Student: What is the target, and where does the binder sit?

Tutor: It is a PsbP C-terminal domain-containing protein from Gammaproteobacteria, possibly just one domain of it. The starting site lies mainly along one helix.

Student: Here is the target sequence: MRSILALLIVLYSISAQADPVKFDKYGFSIDMLDGNAGNAGAQVLQMYLPADNGFASNVNVLIQPYPGTLEDYKKLSDAQFAQLGLTIITSTISDGVLIFEYKGVVQGQNLHFYSKAIKNGNNFYLATATDSASNWSKNKGLLMKSVNSFKVP

And the starting design, a 79-residue minibinder: MSEEERLRRAREEAERALDALLEEALRSQPGASEERREAMRRFIERAKEAVRTMDFTPELIEAFVDRSELLLNFLFGPR

Computed backbone of the complex, before any changes:
């Protein structure tokens, strides 16, 4: 089973652009892309701030099937941050919650990330804030408050 | 087989798999700039360094290689 979606969703967040995404409808349903590749996980939410200097700061939520421990998930994630040439600011497990903060250039953009990961059953649930490095000081209070409020039953 | 032997074999296999991924990525993009080719090489070299040095089980090494393949395709796939 492949466990890549947490990292890929972080990278997809950096692709988000321009105008705010509105959540005008809450009652939709769509079949999952399940099957041989269907264990890749799901991004279940993306929220944007208005674009500023060409980047829309955002928070997403990802659900990733993964039977490993928080410690295993952290080791994989730390290795991937290093592989991407990113600087790890924080990578810690406390009270059953994994917090990442990291930064660096991804696809030509200097970005700052803050994530909260929670294991529940055989799934990891991640909330991740993404912003440009230039906007991070301005937006981090709002972004981190949103991510820190993330809870799983 | 001992856990140390399993780890050593997993590392060797992972490095071979990563080298093969790089070769295919370069082969599939003969028109890529030298800057793009060097970025692909650095990405794979960083992956191999992680395989050699981080405190992984054989199972984590396999997961890491799978993640590296997907990430390579995302960042450096043909355009």
């Amino acid at each position: 089973m492949r466990s890549i979606l947490a990292l890929l969703i972080v990278l997809y967040s950096i692709s988000a652009q321009a105008d705010p995404v509105k959540f005008d409808k809450y009652g939709f349903s769509i079949d999952m892309l399940d099957g041989n590749a269907g264990n890749a996980g799901a991004q279940v939410l993306q929220m944007y701030l208005p674009a500023d200097n060409g980047f829309a700061s955002n928070v997403n939520v990802l659900i990733q099937p993964y039977p490993g421990t928080l410690e295993d998930y952290k080791k994989l994630s730390d290795a991937q941050f290093a592989q991407l040439g990113l600087t790890i600011i924080t990578s810690t497990i406390s009270d059953g919650v994994l917090i990442f903060e990291y930064k660096g250039v991804v696809q030509g953009q200097n970005l700052h990330f803050y994530s909260k990961a929670i294991k529940n059953g055989n799934n990891f649930y991640l909330a991740t804030a993404t912003d440009s490095a230039s906007n991070w000081s301005k937006n981090k209070g709002l972004l981190m408050k949103s991510v820190n409020s993330f809870k799983v039953p | 087989m001992s856990e140390e032997e399993r780890l050593r074999r997993a590392r060797e296999e992972a490095e071979r798999a990563l080298d093969a991924l790089l070769e295919e990525a370069l082969r599939s993009q003969p028109g890529a700039s030298e800057e793009r080719r060097e970025a692909m090489r650095r990405f794979i070299e960083r992956a191999k360094e992680a395989v050699r040095t981080m405190d992984f089980t054989p199972e984590l090494i396999e997961a890491f290689v799978d993640r590296s393949e997907l990430l390579l395709n995302f960042l450096f796939g043909p355009r």

Tutor: The binder's second and third helices and the loop between them meet the target from D72 to L84, and at Q107. All structures and binding effects here are computed predictions, not experimental findings. Replacements always name binder residues, and each trial is compared with the current lead, initially the starting design.

Student: F64 packs against target A79, Q80 and Q83, while L70 has no steady contact. Give me a call on F64S with L70F: keep, cut, or indifferent?

Tutor: Cut; predicted binding worsens sharply. No reliable pose emerges. Serine probably leaves a hollow where the ring sat, though L70F may contribute.

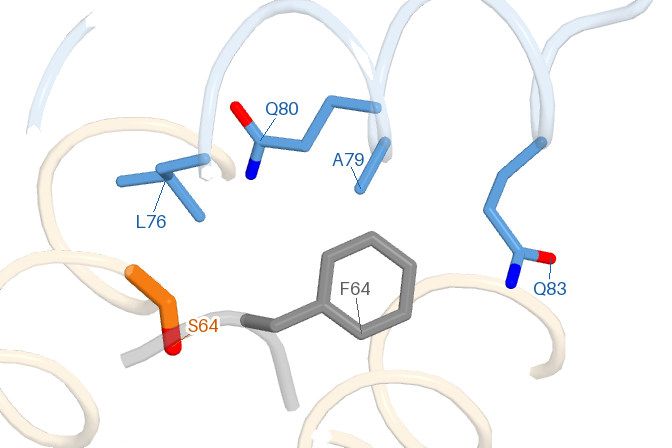
F64S near target L76, A79, Q80 and Q83, with the old side chain gray, the new one orange and target residues blue. Dashes in these pictures mark polar contacts in a single prediction; a bond that most other predictions lack is treated as absent in the text.

Student: S68 hydrogen-bonds to target Q83, and L75 rests on target Q107. Does the S68F, L75M variant hold on more tightly?

Tutor: Seemingly not; its predicted grip loosens. Its placement is uncertain, but phenylalanine cannot make serine's hydrogen bond and may crowd the site.

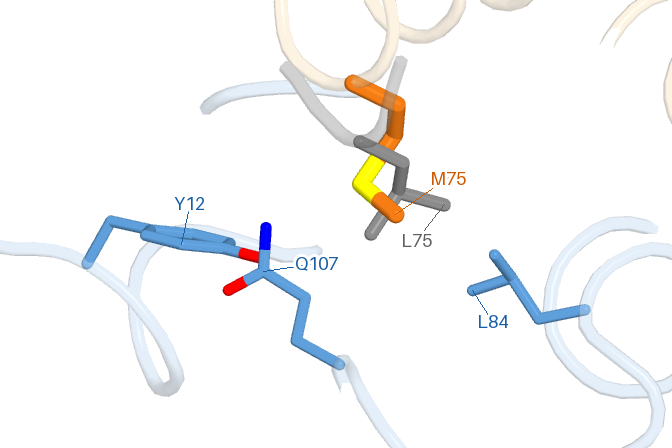
L75M near target Y12, L84 and Q107.

Student: A47 touches target Q83, F56 lies against target K75 and A79, and L70 lacks a steady partner. Might A47Q, F56R and L70K make a weaker binder?

Tutor: Yes, a much weaker one in the model, with no dependable pose. Arginine may be repelled by target K75, and glutamine may not fit alanine's space.

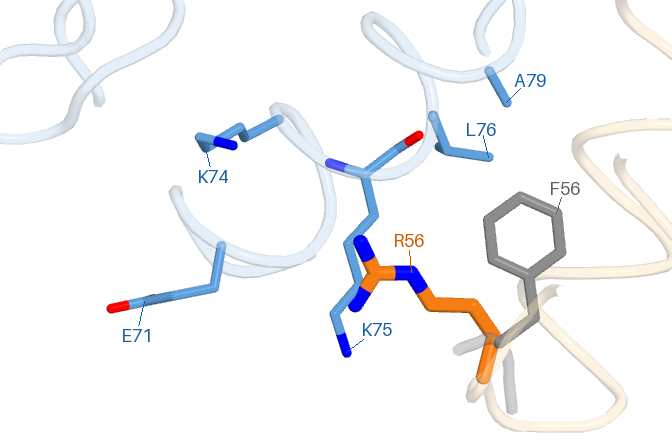
F56R overlaid on the earlier pose, near target K75, L76 and A79.

Student: D66 has no steady contact, and F74 only grazes target Q107. What happens if we go with D66E and F74Q?

Tutor: Predicted binding improves, making this the current lead. Q74 packs against target L8, and binder L70 picks up target V10, while E66 has no steady partner. Engaging the target's N-terminal segment may explain the gain, but neither replacement can claim it alone.

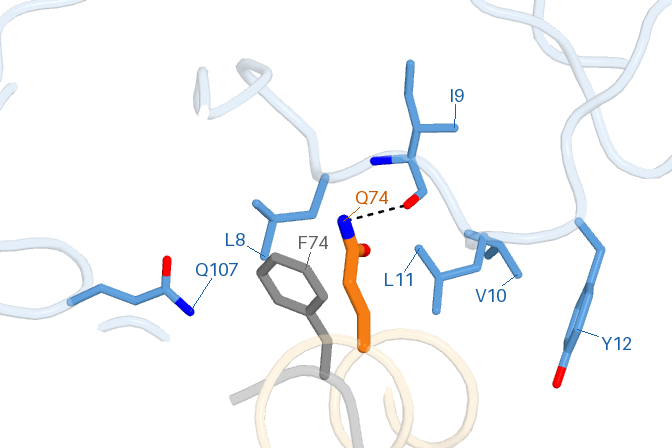
F74Q near target L8, V10, L11 and Q107.

Student: In this lead, R46 touches target Q83, L60 covers target D72, K75 and L76, and L71 meets target Q80. Tell me if R46K, L60P and L71V compromise binding.

Tutor: Yes, predicted binding is badly compromised, and the binder finds no settled position. Proline is a suspect, since it lacks leucine's reach and can disturb a helix.

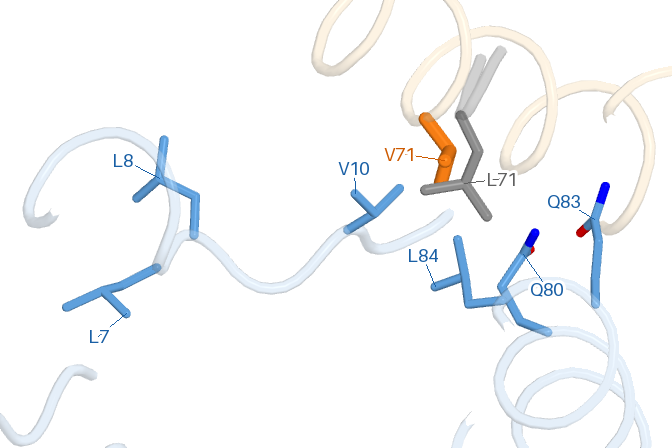
L71V near target L7, Q80, Q83 and L84.

Student: F43 packs against target Q83 and L84, and R46 against target Q83. Keep or cut F43Y with R46P?

Tutor: Cut; computed binding worsens. Both new residues keep the same partners, so contacts don't explain it. Proline may strain the second helix.

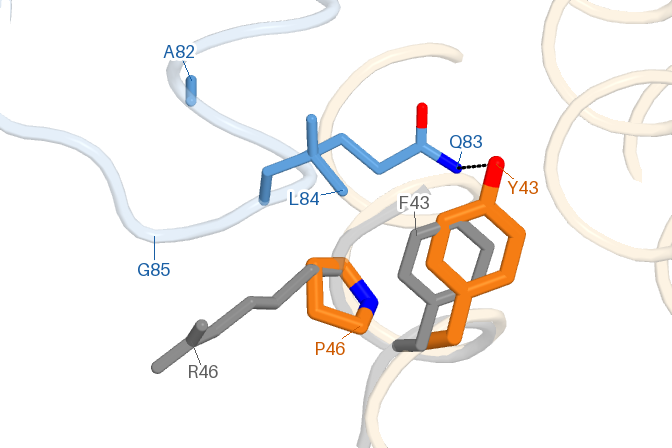
F43Y and R46P near target A82, Q83, L84 and G85.

Student: L60 sits on target D72, K75 and L76, and F64 on target A79 and Q83. Does the L60F, F64W variant grip more tightly?

Tutor: Seemingly not; its modelled grip loosens greatly, leaving no trustworthy pose. Two larger side chains may overfill a closely fitted patch.

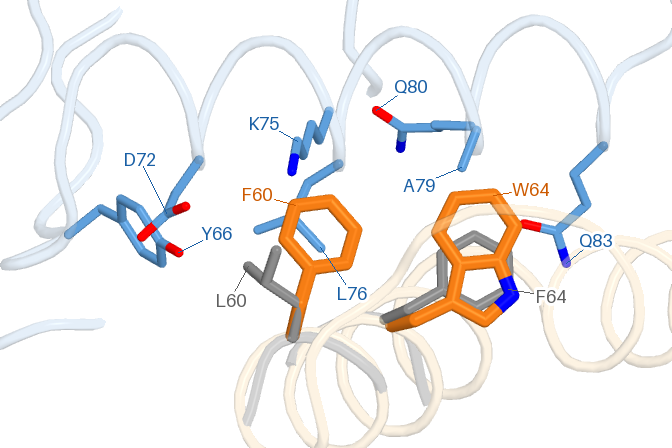
F64W and L60F overlaid on the earlier pose, near target D72, K75, L76, A79 and Q83.

Student: L60 has those same partners, L71 touches target Q80, and L75 touches target Q107. I wonder whether L60V, L71I and L75Y make a weaker binder.

Tutor: Yes, weaker by prediction. V60 keeps only target D72, I71 just brushes target Q80 and L84, and binder L70 loses target V10. Y75 adds target L84 and binder F64 adds target L76 and Q80, apparently without compensating. Valine may be too short at position 60.

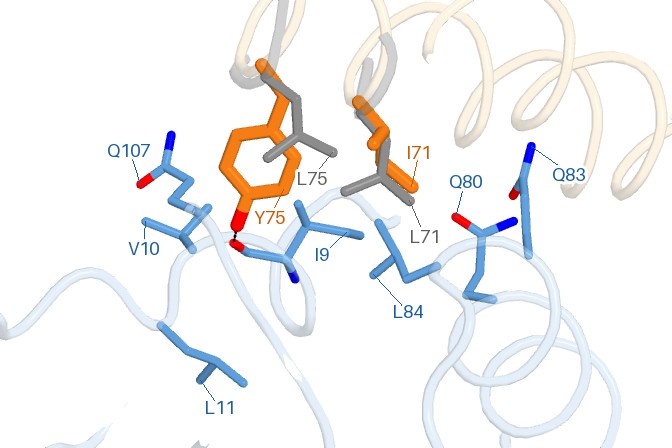
L75Y and L71I near target V10, Q80, L84 and Q107.

Student: F64 contacts target A79 and Q83, and Q74 contacts target L8. What happens with F64M and Q74R?

Tutor: Predicted binding gets much weaker, with no clear pose. Serine, tryptophan and methionine at 64 all accompany large losses, suggesting that phenylalanine's shape matters, though none is tested alone.

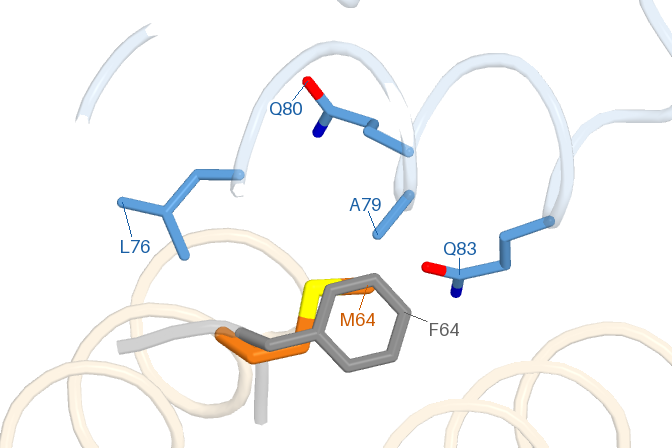
F64M near target L76, A79, Q80 and Q83.

Student: A47 meets target Q83, L60 spans target D72, K75 and L76, and L75 meets target Q107. Do A47V, L60V and L75M compromise binding?

Tutor: Yes, severely, the model says, and it cannot place the binder reliably. Branched valine could crowd position 47 while underfilling position 60.

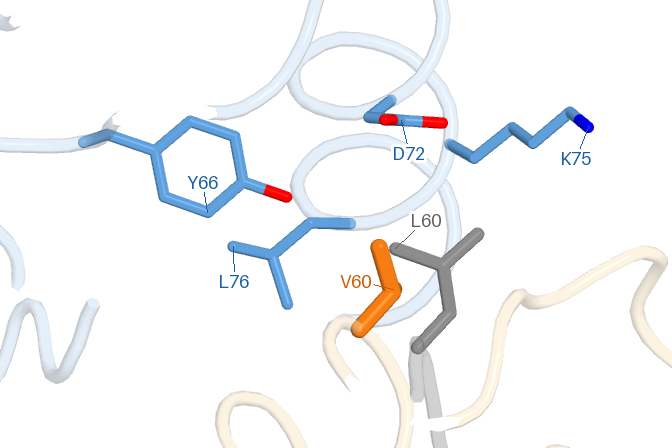
L60V near target Y66, D72, K75 and L76.

Student: R67 lies on target L76 and hydrogen-bonds to target Q80, while A47 touches target Q83. Your call on A47I with R67N?

Tutor: Cut; expected binding falls steeply, and no pose is convincing. Isoleucine again adds bulk at 47, and asparagine may be too short to replace arginine's contacts.

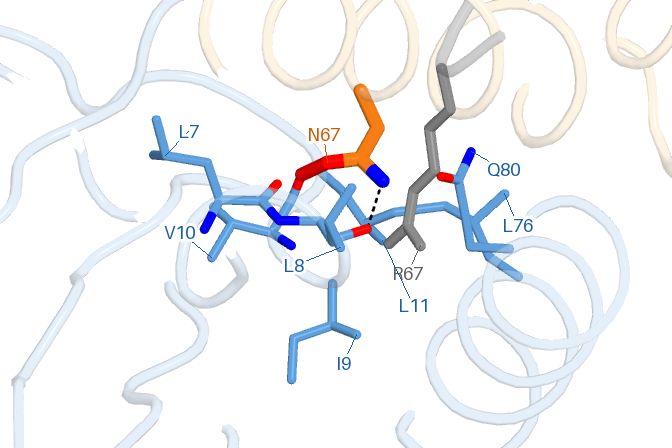
R67N near target L7, L11, L76 and Q80.

Student: D55 makes a salt bridge and a backbone hydrogen bond with target K75, and R67 engages target L76 and Q80. Does D55Y with R67N hold on more tightly?

Tutor: Seemingly not; the predicted hold loosens. Y55 hardly reaches target K75, and N67 trades its partners for target L11. Binder R46 gains target G85 and binder M54 gains target D78, but the lost polar bonds probably outweigh that.

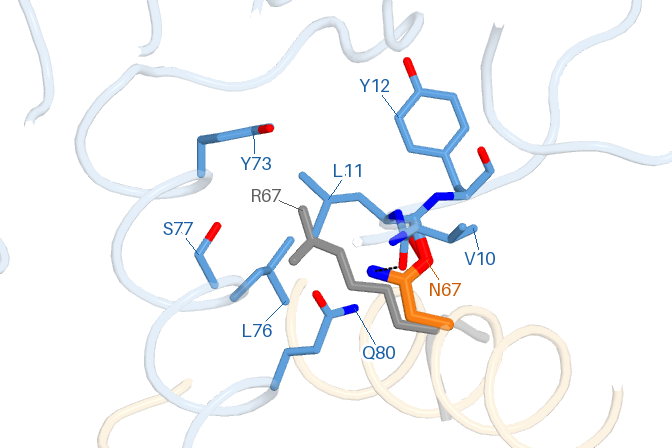
R67N near target L11, L76 and Q80.

Student: F43 rests on target Q83 and L84, and F56 on target K75 and A79. Could you tell me whether F43E with F56Y weakens the binder?

Tutor: Yes, it is predicted to be far weaker, with no credible pose. Partly burying a new charge or hydroxyl could be costly, but the two effects can't be separated.

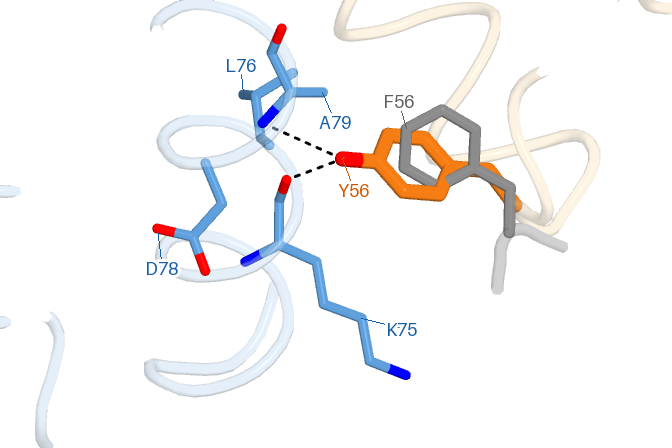
F56Y near target K75, L76, D78 and A79.

Student: F43 has those same contacts, and L75 packs against target Q107. What if we go with F43L and L75R?

Tutor: Predicted binding is roughly unchanged, so the current lead stays. The pose shifts, and L43 packs on target Q83 with a backbone hydrogen bond to it. R75 only skims target L84 and Q107, and binder L70 loses target V10. A ring at 43 seems dispensable.

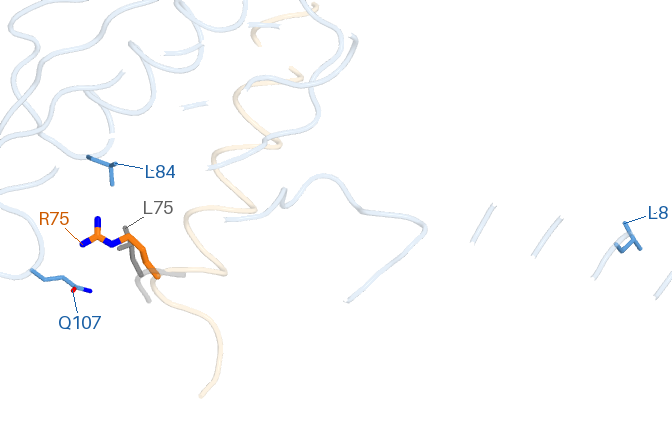
L75R near target L8, L84 and Q107.

Student: R46 leans on target Q83, and F56 on target K75 and A79. Tell me if R46E with F56L compromises binding.

Tutor: Yes, heavily, in the prediction, and the pose is unresolved. Arginine, tyrosine and leucine at 56 all appear in large losses, so a plain aromatic ring may fit best. The charge reversal at 46 could also matter.

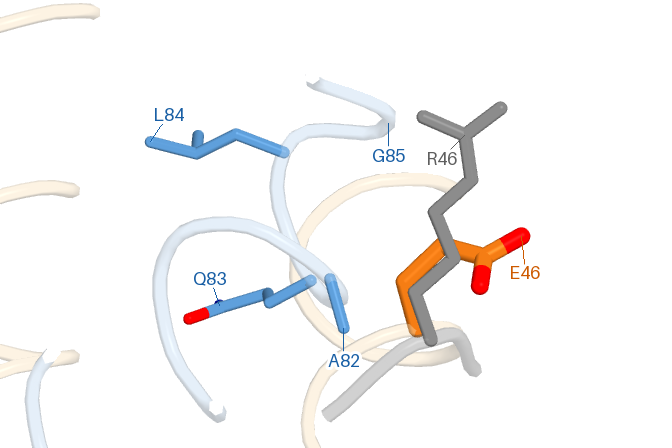
R46E near target A82, Q83, L84 and G85.

Student: R46 packs on target Q83, and S68 hydrogen-bonds to it. Keep, cut, or indifferent on R46F with S68Y?

Tutor: Cut; modelled binding is far worse, without a dependable pose. Two new rings may crowd that glutamine and displace its hydrogen bond.

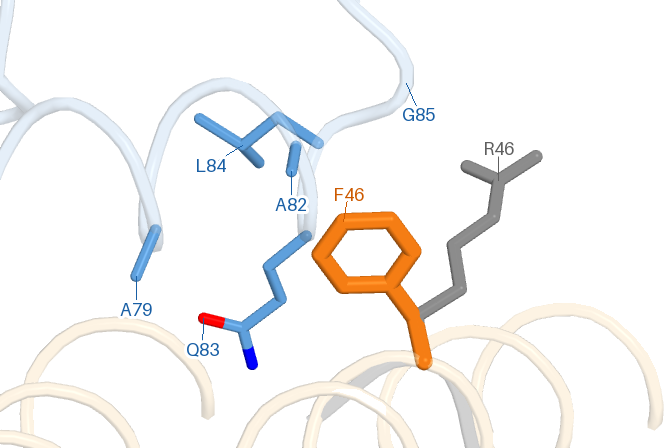
R46F overlaid on the earlier pose, near target A82, Q83, L84 and G85.

Student: A47 touches target Q83, R67 engages target L76 and Q80, and L71 touches target Q80. Does the A47G, R67M, L71I variant hold on more tightly?

Tutor: Seemingly yes, by a large predicted margin, and it becomes the current lead. The pose shifts: G47 scarcely touches target Q83, M67 packs on target L7 and Q80, and I71 keeps target Q80. Binder Q74 and L75 gain target L11, and binder R46 gains target G85, while binder L70 loses target V10.

Glycine may give the helices room to settle, and methionine offers a long nonpolar chain to the target's hydrophobic N-terminal segment. Arginine's hydrogen bond appears expendable, but the credit belongs to the trio.

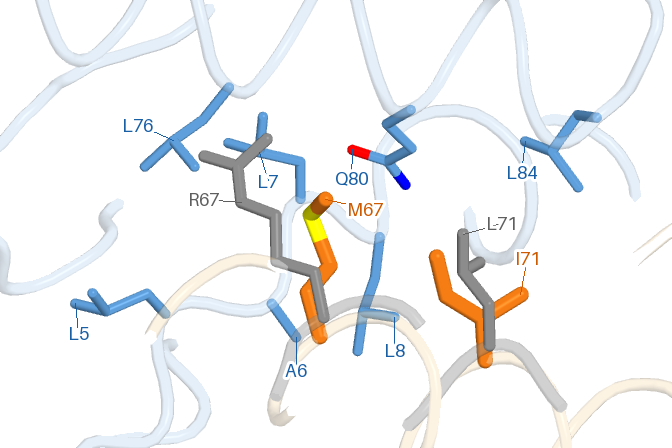
R67M and L71I near target L7, L76, Q80 and L84.

Student: F43 still lies on target Q83 and L84, and A63 on target L76. I wonder whether F43N with A63I makes a weaker binder.

Tutor: Not weaker; stronger, in fact, by prediction, and this is now the current lead. N43 packs on target Q83 and hydrogen-bonds to both its side chain and its backbone. I63 keeps target L76 and adds target S3. An amide plausibly suits the glutamine while isoleucine fills spare space, though their shares are unknown.

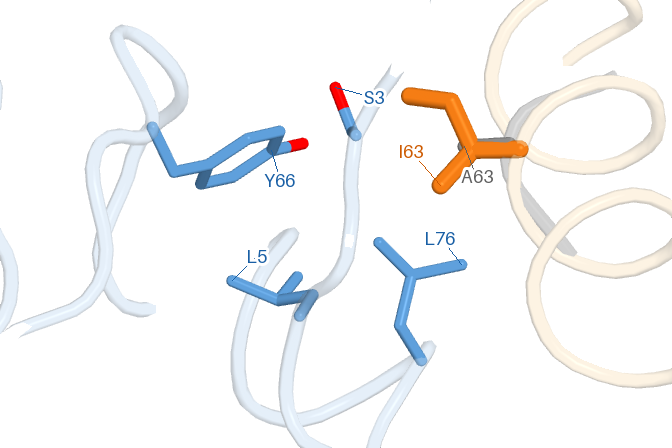
A63I near target S3, L5, Y66 and L76.

Student: G47 grazes target Q83, A50 packs on target A79, and D55 pairs with target K75. What happens with G47L, A50D and D55Y?

Tutor: Predicted binding gets much weaker, and no reliable pose remains. Bulk returns at 47, a charge faces an alanine, and the salt bridge partner is gone; any of these could hurt.

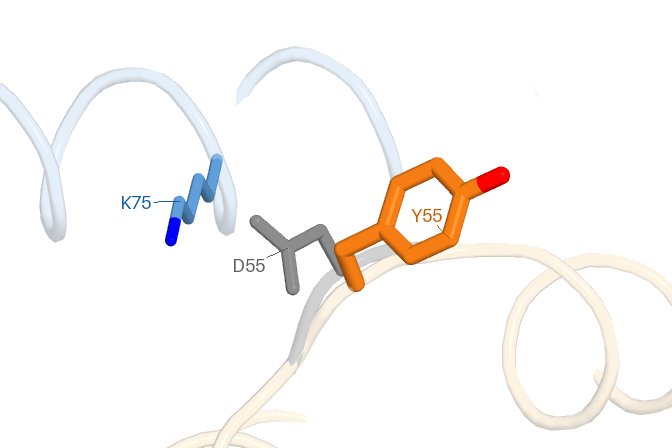
D55Y overlaid on the earlier pose, near target K75.

Student: Which design comes out best overall?

Tutor: The one carrying F43N, A47G, A63I, D66E, R67M, L71I and F74Q. It is predicted to bind far better than the start, with a confidently modelled interface.

Its sequence is: MSEEERLRRAREEAERALDALLEEALRSQPGASEERREAMRRNIERGKEAVRTMDFTPELIEIFVEMSELILNQLFGPR

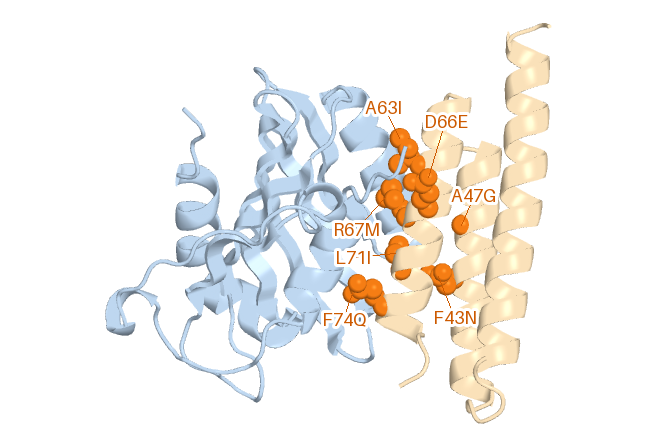
The final complex, with the target pale blue, the binder pale orange and side chains that differ from the start as orange spheres.

Student: So what does this target want from a binder?

Tutor: The predictions favor a close nonpolar fit along the target helix, with binder F56, L60 and F64 covering target K75, L76 and A79, helped by small A50. They favor an acid at binder 55 for target K75, and compact polar groups, N43 and S68, for target Q83, with binder R46 packed alongside.

They also favor reaching the target's N-terminal segment. Binder I63, M67, L70, I71 and L75 supply nonpolar contacts to target S3, A6, I4, L7 and L11 respectively. Binder Q74 also meets target L11, and binder E66 hydrogen-bonds to the backbone of target S3.

Since replacements always come in groups, the cautions are inferences. The predictions disfavor anything larger than alanine at binder 47, rings at 68, proline in these helices, losing the acid at 55, and swapping out R46, F56, L60 or F64.